The target, a DNA-binding protein, presents a chemically mixed site. Lysines and arginines lie along its helices, acidic residues gather in a glycine-rich loop, and a few nonpolar side chains sit between them. A nanobody has to cover this surface while compensating for the water it strips from those charges.

Target sequence: MVKDNETVIQEFNELVNMSASELEQWLKSEDSTSSGWSKDDGSGETVGHDSGRKIIEILKKNPKKDPEGYEQDDIDHMRKVVAYCKRHLAQEEKAKKDTDSKSYKSLKNWGHDALKA

Starting nanobody: QVQLVESGGGLVQPGGSLRLSCAASGFTIDDYFMTWVRQAPGKGPEWIAVIFADWTFPRTDSTKGRFTISRDNAKNTLYLQMTSLKPEDTALYYCAKISMSGEEIEYRGPGTQVTVSS

Backbone model:
Amino acid sequence: MVKDNETVIQEFNELVNMSASELEQWLKSEDSTSSGWSKDDGSGETVGHDSGRKIIEILKKNPKKDPEGYEQDDIDHMRKVVAYCKRHLAQEEKAKKDTDSKSYKSLKNWGHDALKA
Amino acid sequence: QVQLVESGGGLVQPGGSLRLSCAASGFTIDDYFMTWVRQAPGKGPEWIAVIFADWTFPRTDSTKGRFTISRDNAKNTLYLQMTSLKPEDTALYYCAKISMSGEEIEYRGPGTQVTVSS
Repeated sequence: MVKDNETVIQEFNELVNMSASELEQWLKSEDSTSSGWSKDDGSGETVGHDSGRKIIEILKKNPKKDPEGYEQDDIDHMRKVVAYCKRHLAQEEKAKKDTDSKSYKSLKNWGHDALKA
Repeated sequence: QVQLVESGGGLVQPGGSLRLSCAASGFTIDDYFMTWVRQAPGKGPEWIAVIFADWTFPRTDSTKGRFTISRDNAKNTLYLQMTSLKPEDTALYYCAKISMSGEEIEYRGPGTQVTVSS
């Protein structure tokens, strides 16, 4: 079933349990950075790190989390975040148990700290 | 077990078009980040684009607008539609399943060769 915008917003706000400030600090850490595939132009950024920056922007634009306060481009990204977090959490137990795991660190790039759940 | 098998490569003239296919088995491609990567002689690998659910993320500027990643969930198959082909697009093209961390290739296929002769 294709999720409507209201459901996506609700699930995003449940799954993204890090504040903009917490996520901003996390993305500055070396642990948030991976050596994934990069473009020849040297950008080097991974999909997860890019997602985290967009999440920070979404959280800062609408700090009250007003359901009518989100732009459609932001809702489109929120839909990706919900899909990622749900699929990841359903398939990987390490995110729940080991803060040194790539699963735990990767979920934090997407705004989800498994220790806070 | 996981298997990825690419097809559709071959020799094509500049300006031509080609569609690559990647048949997947052992997992559901809709559940993971999937990508097409190309490897040309003497160059590092280039990620062309990533697809997750129904969203795509272009990764290589030189192919943006010419190459389109897509999939057919009923056939569990990933596609790369290539148009306006140039000699510099000559490479081995392979599809890959990316880990749920979104940062590593877990499995790749053997690839299919695309040769664009001038």

All structures and effects of edits described here are computed predictions, not measurements. Each design is compared with its parent, the best design so far, and numbering is sequential along each chain rather than by an antibody scheme.

## Design 1: position 57

The edit is F to W at position 57, in CDR2, and predicted engagement with the target intensifies. The phenylalanine has no lasting partner, whereas the tryptophan rests against target V47, probably because its larger ring reaches farther. Binder R59 also gains a hydrogen bond to the backbone of target W37. This design becomes the parent.

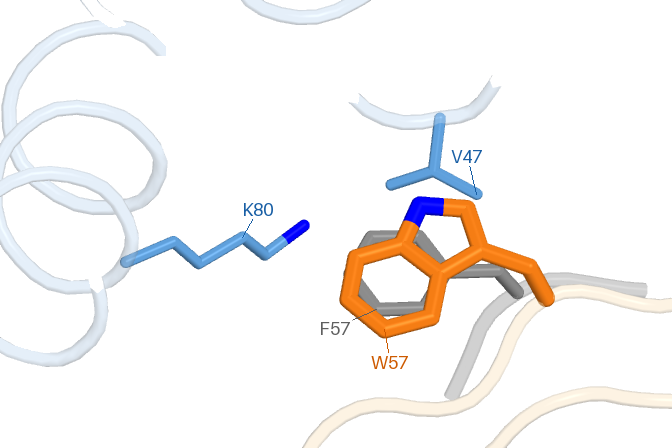
F to W at position 57 near target V47 and K80, with the old side chain gray, the new one orange and target residues blue. Here and below, any dashes link polar atoms that lie close in one sampled model; only those that persist from model to model count as bonds in the text.

## Design 2: positions 31, 55 and 100

D to P at position 31, W to D at 55 and M to H at 100: probable severe impairment. In the parent, D31 pairs with target R87, W55 covers target R79, K80 and A83, and M100 lies against target Y84, R87 and H88. With all three CDRs altered, the binder cannot be placed reliably, so no single edit takes the blame.

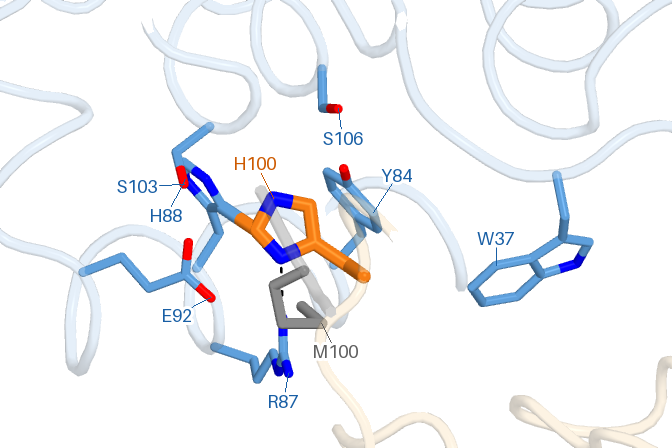
M to H at position 100, with target Y84, R87 and H88.

## Design 3: position 59

With R to E installed at position 59, in CDR2, the nanobody is expected to be an inferior binder. Arginine hydrogen-bonds to the backbone of target W37 and E45, while glutamate only grazes target W37, K39 and D40. A likely reason is that glutamate cannot donate those bonds and brings negative charge to an acidic loop.

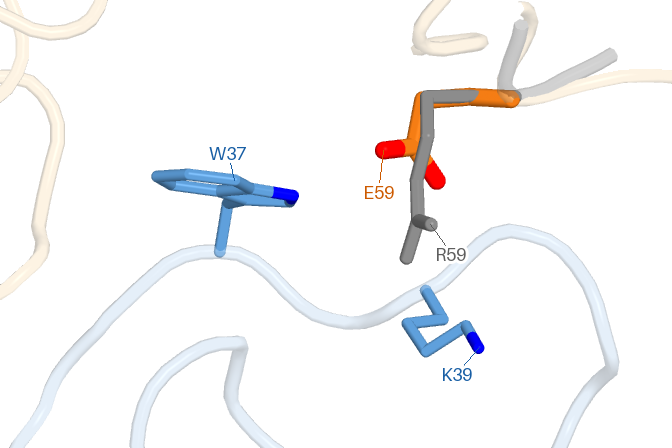
R to E at position 59 near target W37 and K39, with the parent overlaid on the new pose.

## Design 4: positions 52, 59 and 100

This design combines F to I at position 52, R to N at 59 and M to D at 100, and its predicted engagement fades sharply. The edits remove a ring lying against target A83, Y84 and R87 and shorten two other contacting side chains. No dependable pose emerges to separate their effects.

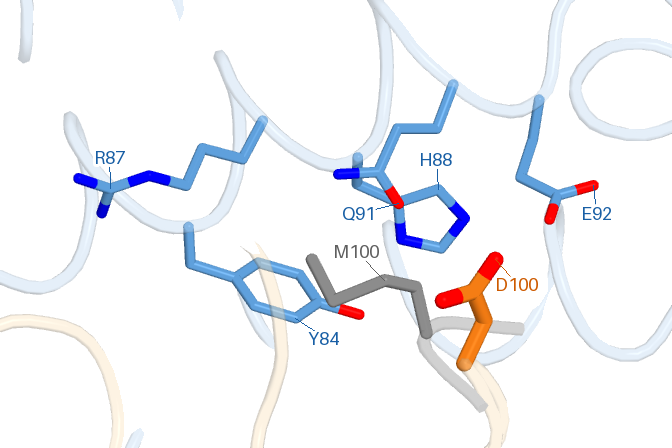
M to D at position 100, overlaid on the parent's pose beside target Y84, R87 and H88.

## Design 5: position 100

M to N at position 100, in CDR3: probable impairment. Asparagine finds a hydrogen bond to target Q91 but gives up methionine's packing against target Y84, R87 and H88, along with a backbone bond to Y84. It may be too short to cover this helix face.

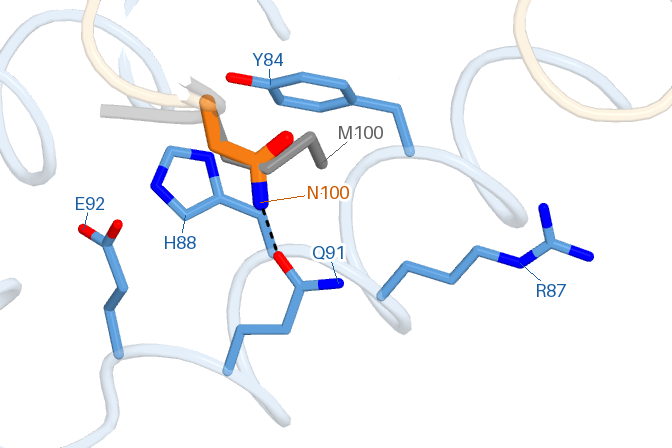
M to N at position 100, with target Y84, R87, H88 and Q91.

## Design 6: positions 50, 52 and 101

With V to W at position 50, F to W at 52 and S to Y at 101, the nanobody is predicted to be a far superior binder. The pose shifts. In CDR2, position 50 trades target W37 for T46, V47 and D50, while W52 keeps the phenylalanine's partners. In CDR3, Y101 extends beyond serine's contacts with target K102 and S103 to reach H88, E92 and S106.

Broader aromatic coverage plausibly outweighs the lost salt bridge between binder D30 and target R87, though this design isolates none of the edits. All three pass into the new parent.

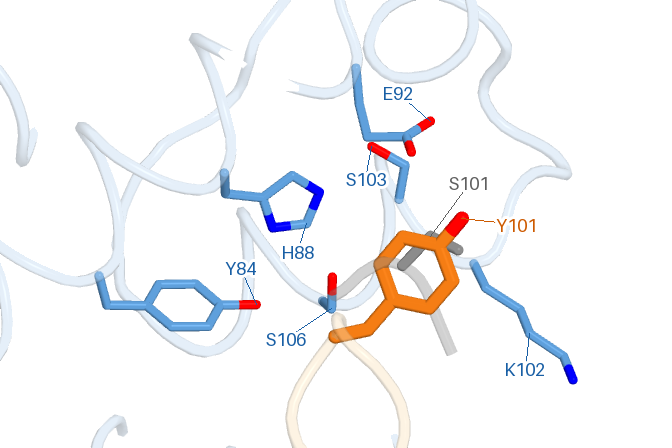
S to Y at position 101 among target H88, E92, K102, S103 and S106.

## Design 7: position 55

The edit is W to E at position 55, in CDR2, and modelled engagement falls steeply. Glutamate still touches target R79 and K80 but loses A83 and forms no salt bridge. In this setting, merely lying near positive charges seems a poor exchange for the ring's packing.

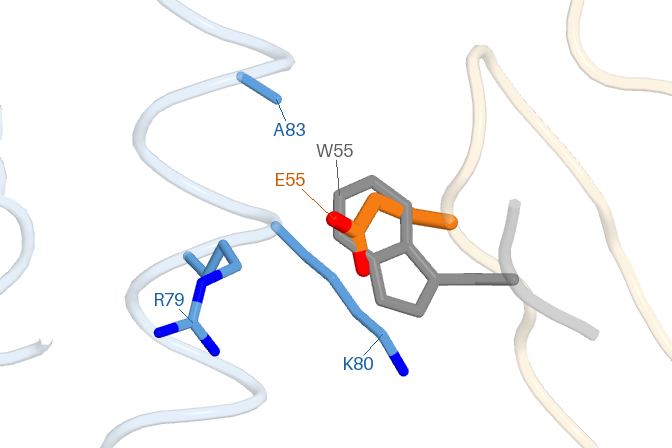
W to E at position 55, with target R79, K80 and A83.

## Design 8: position 55

W to D at position 55: probable major impairment. Of tryptophan's partners, aspartate keeps only target K80, again without a salt bridge, and binder framework residue W47 loses its hold on target G44 and E45. Uncompensated loss of contact is the likely cost.

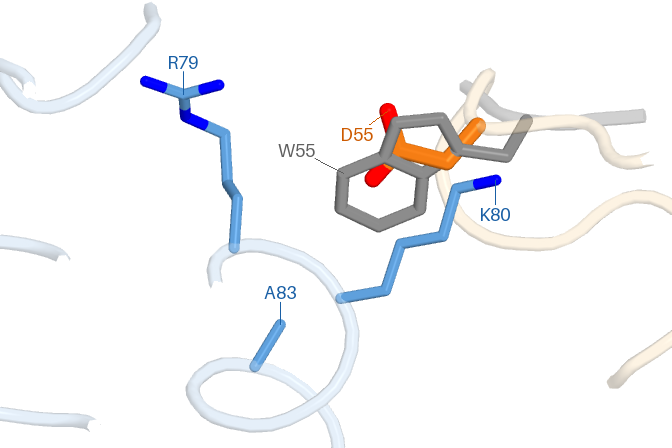
W to D at position 55, with target R79, K80 and A83.

## Design 9: positions 50, 55 and 101

With W to V at position 50, W to E at 55 and Y to D at 101, a much weaker binder is expected. The pose moves, valine returns to target W37, and E55 touches only target K80. A backbone hydrogen bond to target S106 replaces tyrosine's broad contact. Losing three rings together probably leaves too little surface covered.

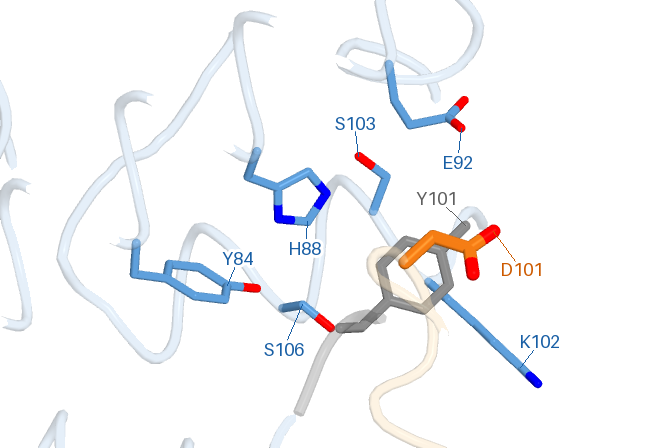
Y to D at position 101, with target H88, E92, K102 and S106.

## Design 10: positions 55, 101 and 103

This design carries W to P at position 55, Y to R at 101 and E to I at 103, and its computed engagement fades greatly. Two packing rings disappear, and isoleucine cannot make the side-chain hydrogen bonds that CDR3's E103 forms with target T46 and N109. The placement is too uncertain to show which loss matters most.

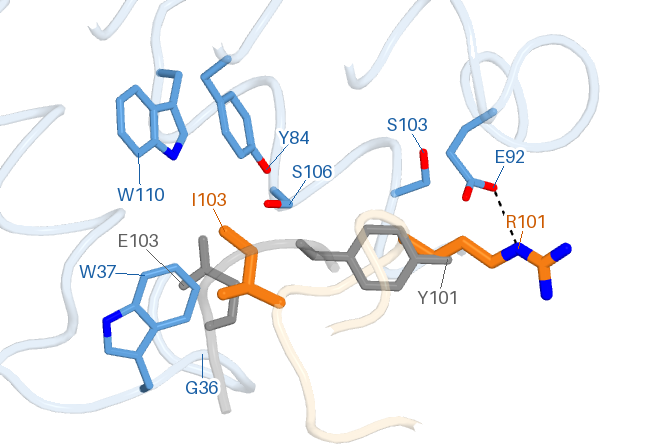
E to I at position 103 and Y to R at 101, with target W37, Y84, E92 and S106.

## Design 11: position 101

Y to E at position 101: probable large impairment. Glutamate retains packing only against target S103 and sits close to the acidic target E92. Lost coverage and charge repulsion likely both contribute, and this single edit shows that the parent's predicted binding depends on the tyrosine.

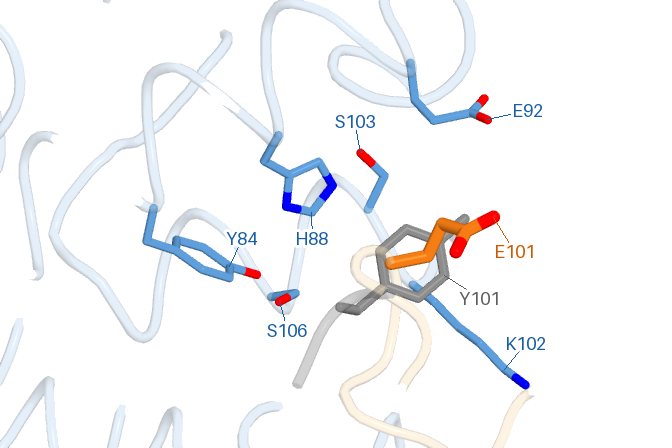
Y to E at position 101, with target H88, E92 and S103.

## Design 12: positions 30, 50 and 98

With D to G at position 30, W to Y at 50 and I to F at 98, the binder is predicted to be far inferior. Glycine in CDR1 gives up only a faint contact with target R87. Y50 hydrogen-bonds to target D50 but loses T46, and F98 in CDR3 settles against target W37 and V47. Binder W47 also changes partners. These mixed changes do not readily explain so large a drop.

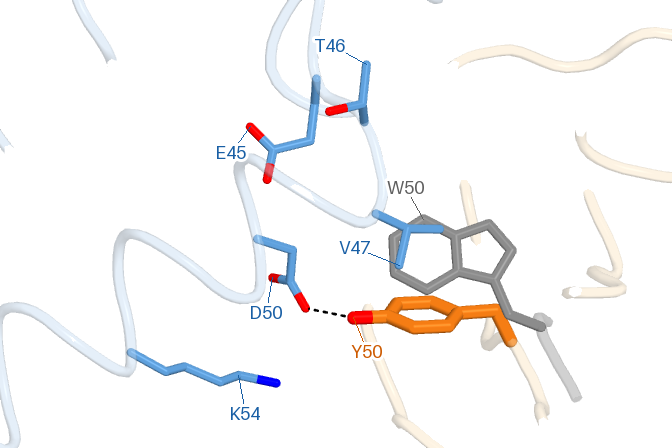
W to Y at position 50, with target T46, V47 and D50.

## Design 13: positions 59, 101 and 103

The edits are R to F at position 59, Y to N at 101 and E to P at 103, and predicted engagement weakens drastically. They remove R59's salt bridge with target D50, the ring of Y101 and the hydrogen-bonding side chain of E103. Proline may also distort CDR3, but no trustworthy pose is available to check.

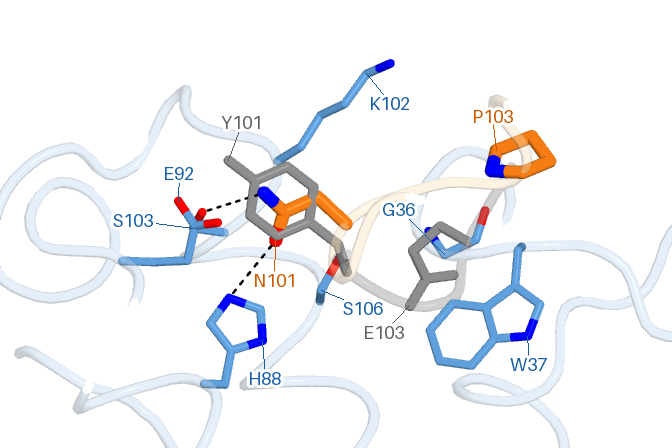
Y to N at position 101 and E to P at 103, with target W37, H88, E92 and S106.

## Design 14: positions 33, 50 and 59

F to W at position 33, W to R at 50 and R to M at 59: probable heavy impairment. In a shifted pose, W33 in CDR1 keeps the same partners, target V47, Y84 and W110. R50 lies against target W37 and V47, and M59 only brushes target K39. Neither now reaches target D50, which may account for part of the loss.

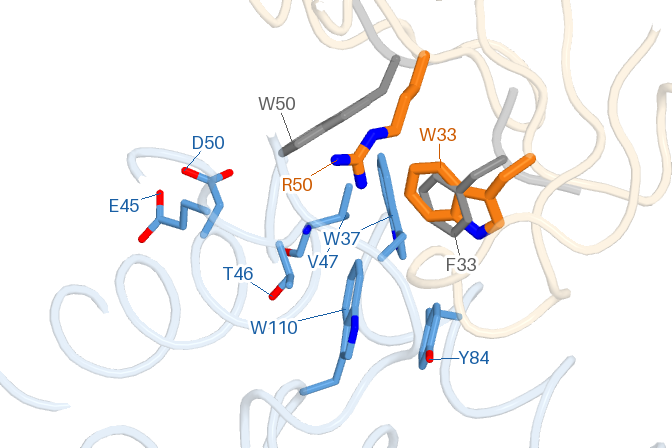
W to R at position 50 and F to W at 33, with target W37, V47, D50 and Y84.

## Design 15: positions 30, 50 and 105

With D to W at position 30, W to L at 50 and I to N at 105, the expected result is a much poorer binder. W30, like the aspartate, only skims target R87. Leucine touches target W37 and V47 but misses T46 and D50, while N105 in CDR3 loses isoleucine's contact with target W37. Reduced nonpolar packing is a plausible cause.

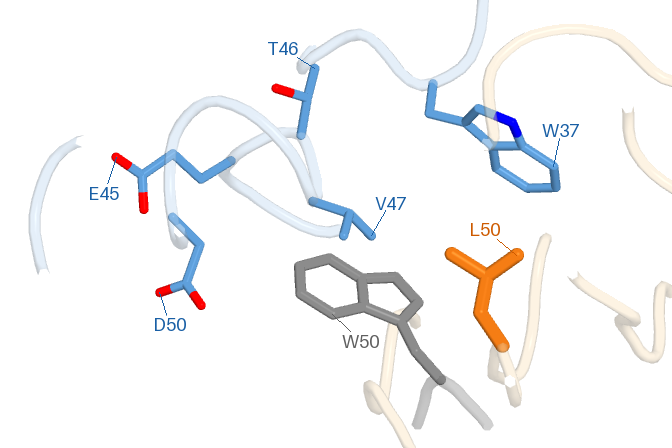
W to L at position 50, with target W37, T46, V47 and D50.

## Design 16: positions 55, 99 and 100

This design combines W to E at position 55, S to D at 99 and M to R at 100, and its predicted engagement intensifies. E55 loses target R79 and A83 but this time forms a salt bridge with K80. In CDR3, D99 pairs with target K102, where serine had no stable contact. R100 exchanges methionine's packing against target Q91 and E92 for a backbone hydrogen bond to H88.

Because the same edit at 55 fares badly alone, its companions apparently offset the cost or help it form the bridge. Their separate shares are unknown, and all three edits are kept.

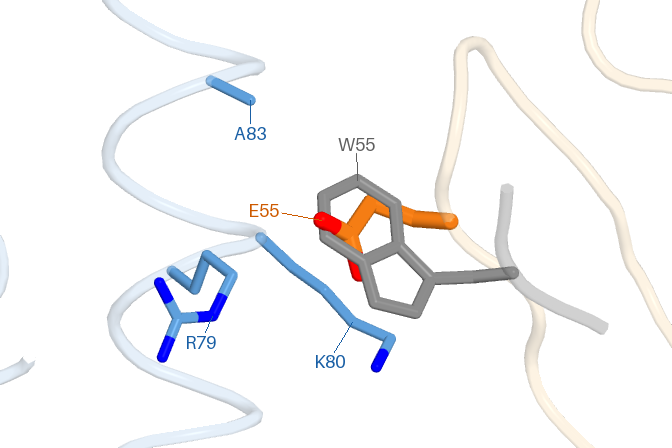
W to E at position 55, with target R79, K80 and A83.

## What the predictions favor

Design 16 is the best overall, with a confidently modelled interface and far better predicted binding than the starting nanobody. It carries the edits of designs 1, 6 and 16.

Final sequence: QVQLVESGGGLVQPGGSLRLSCAASGFTIDDYFMTWVRQAPGKGPEWIAWIWADETWPRTDSTKGRFTISRDNAKNTLYLQMTSLKPEDTALYYCAKIDRYGEEIEYRGPGTQVTVSS

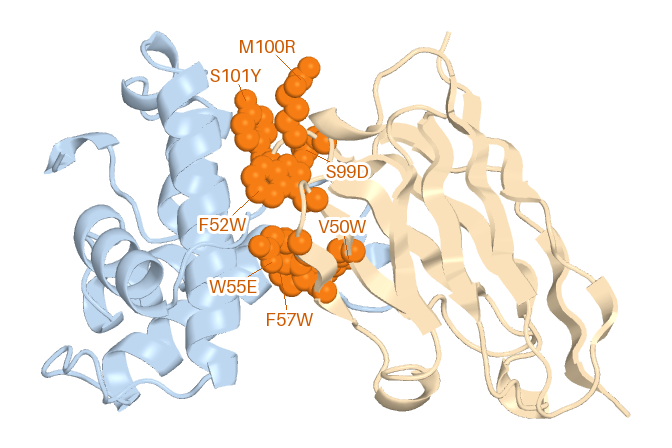
The final complex, with the target pale blue, the binder pale orange and side chains that differ from the start as orange spheres.

The predictions favor large aromatic side chains on the binder: W50 against target V47 and D50, W52 against target A83, Y84 and R87, W57 against target K80 and W110, and Y101 between target H88, E92 and K102. Single edits support W57 and Y101. Every replacement of W50 fares much worse, but always alongside other edits.

Around these rings, charges are favored where they find a specific partner: binder R59 with target D50, binder D31 with target R87, and binder D99 and E104 with target K102. Binder position 100 appears to suit a long side chain such as methionine or arginine, while binder E103 supplies hydrogen bonds and I105 covers target W37.

The predictions disfavor acids at binder positions 59 and 101, short polar residues at 100, and trading a ring for an acid simply because positive charge is nearby. Position 55 is best left as tryptophan unless glutamate comes with D99 and R100.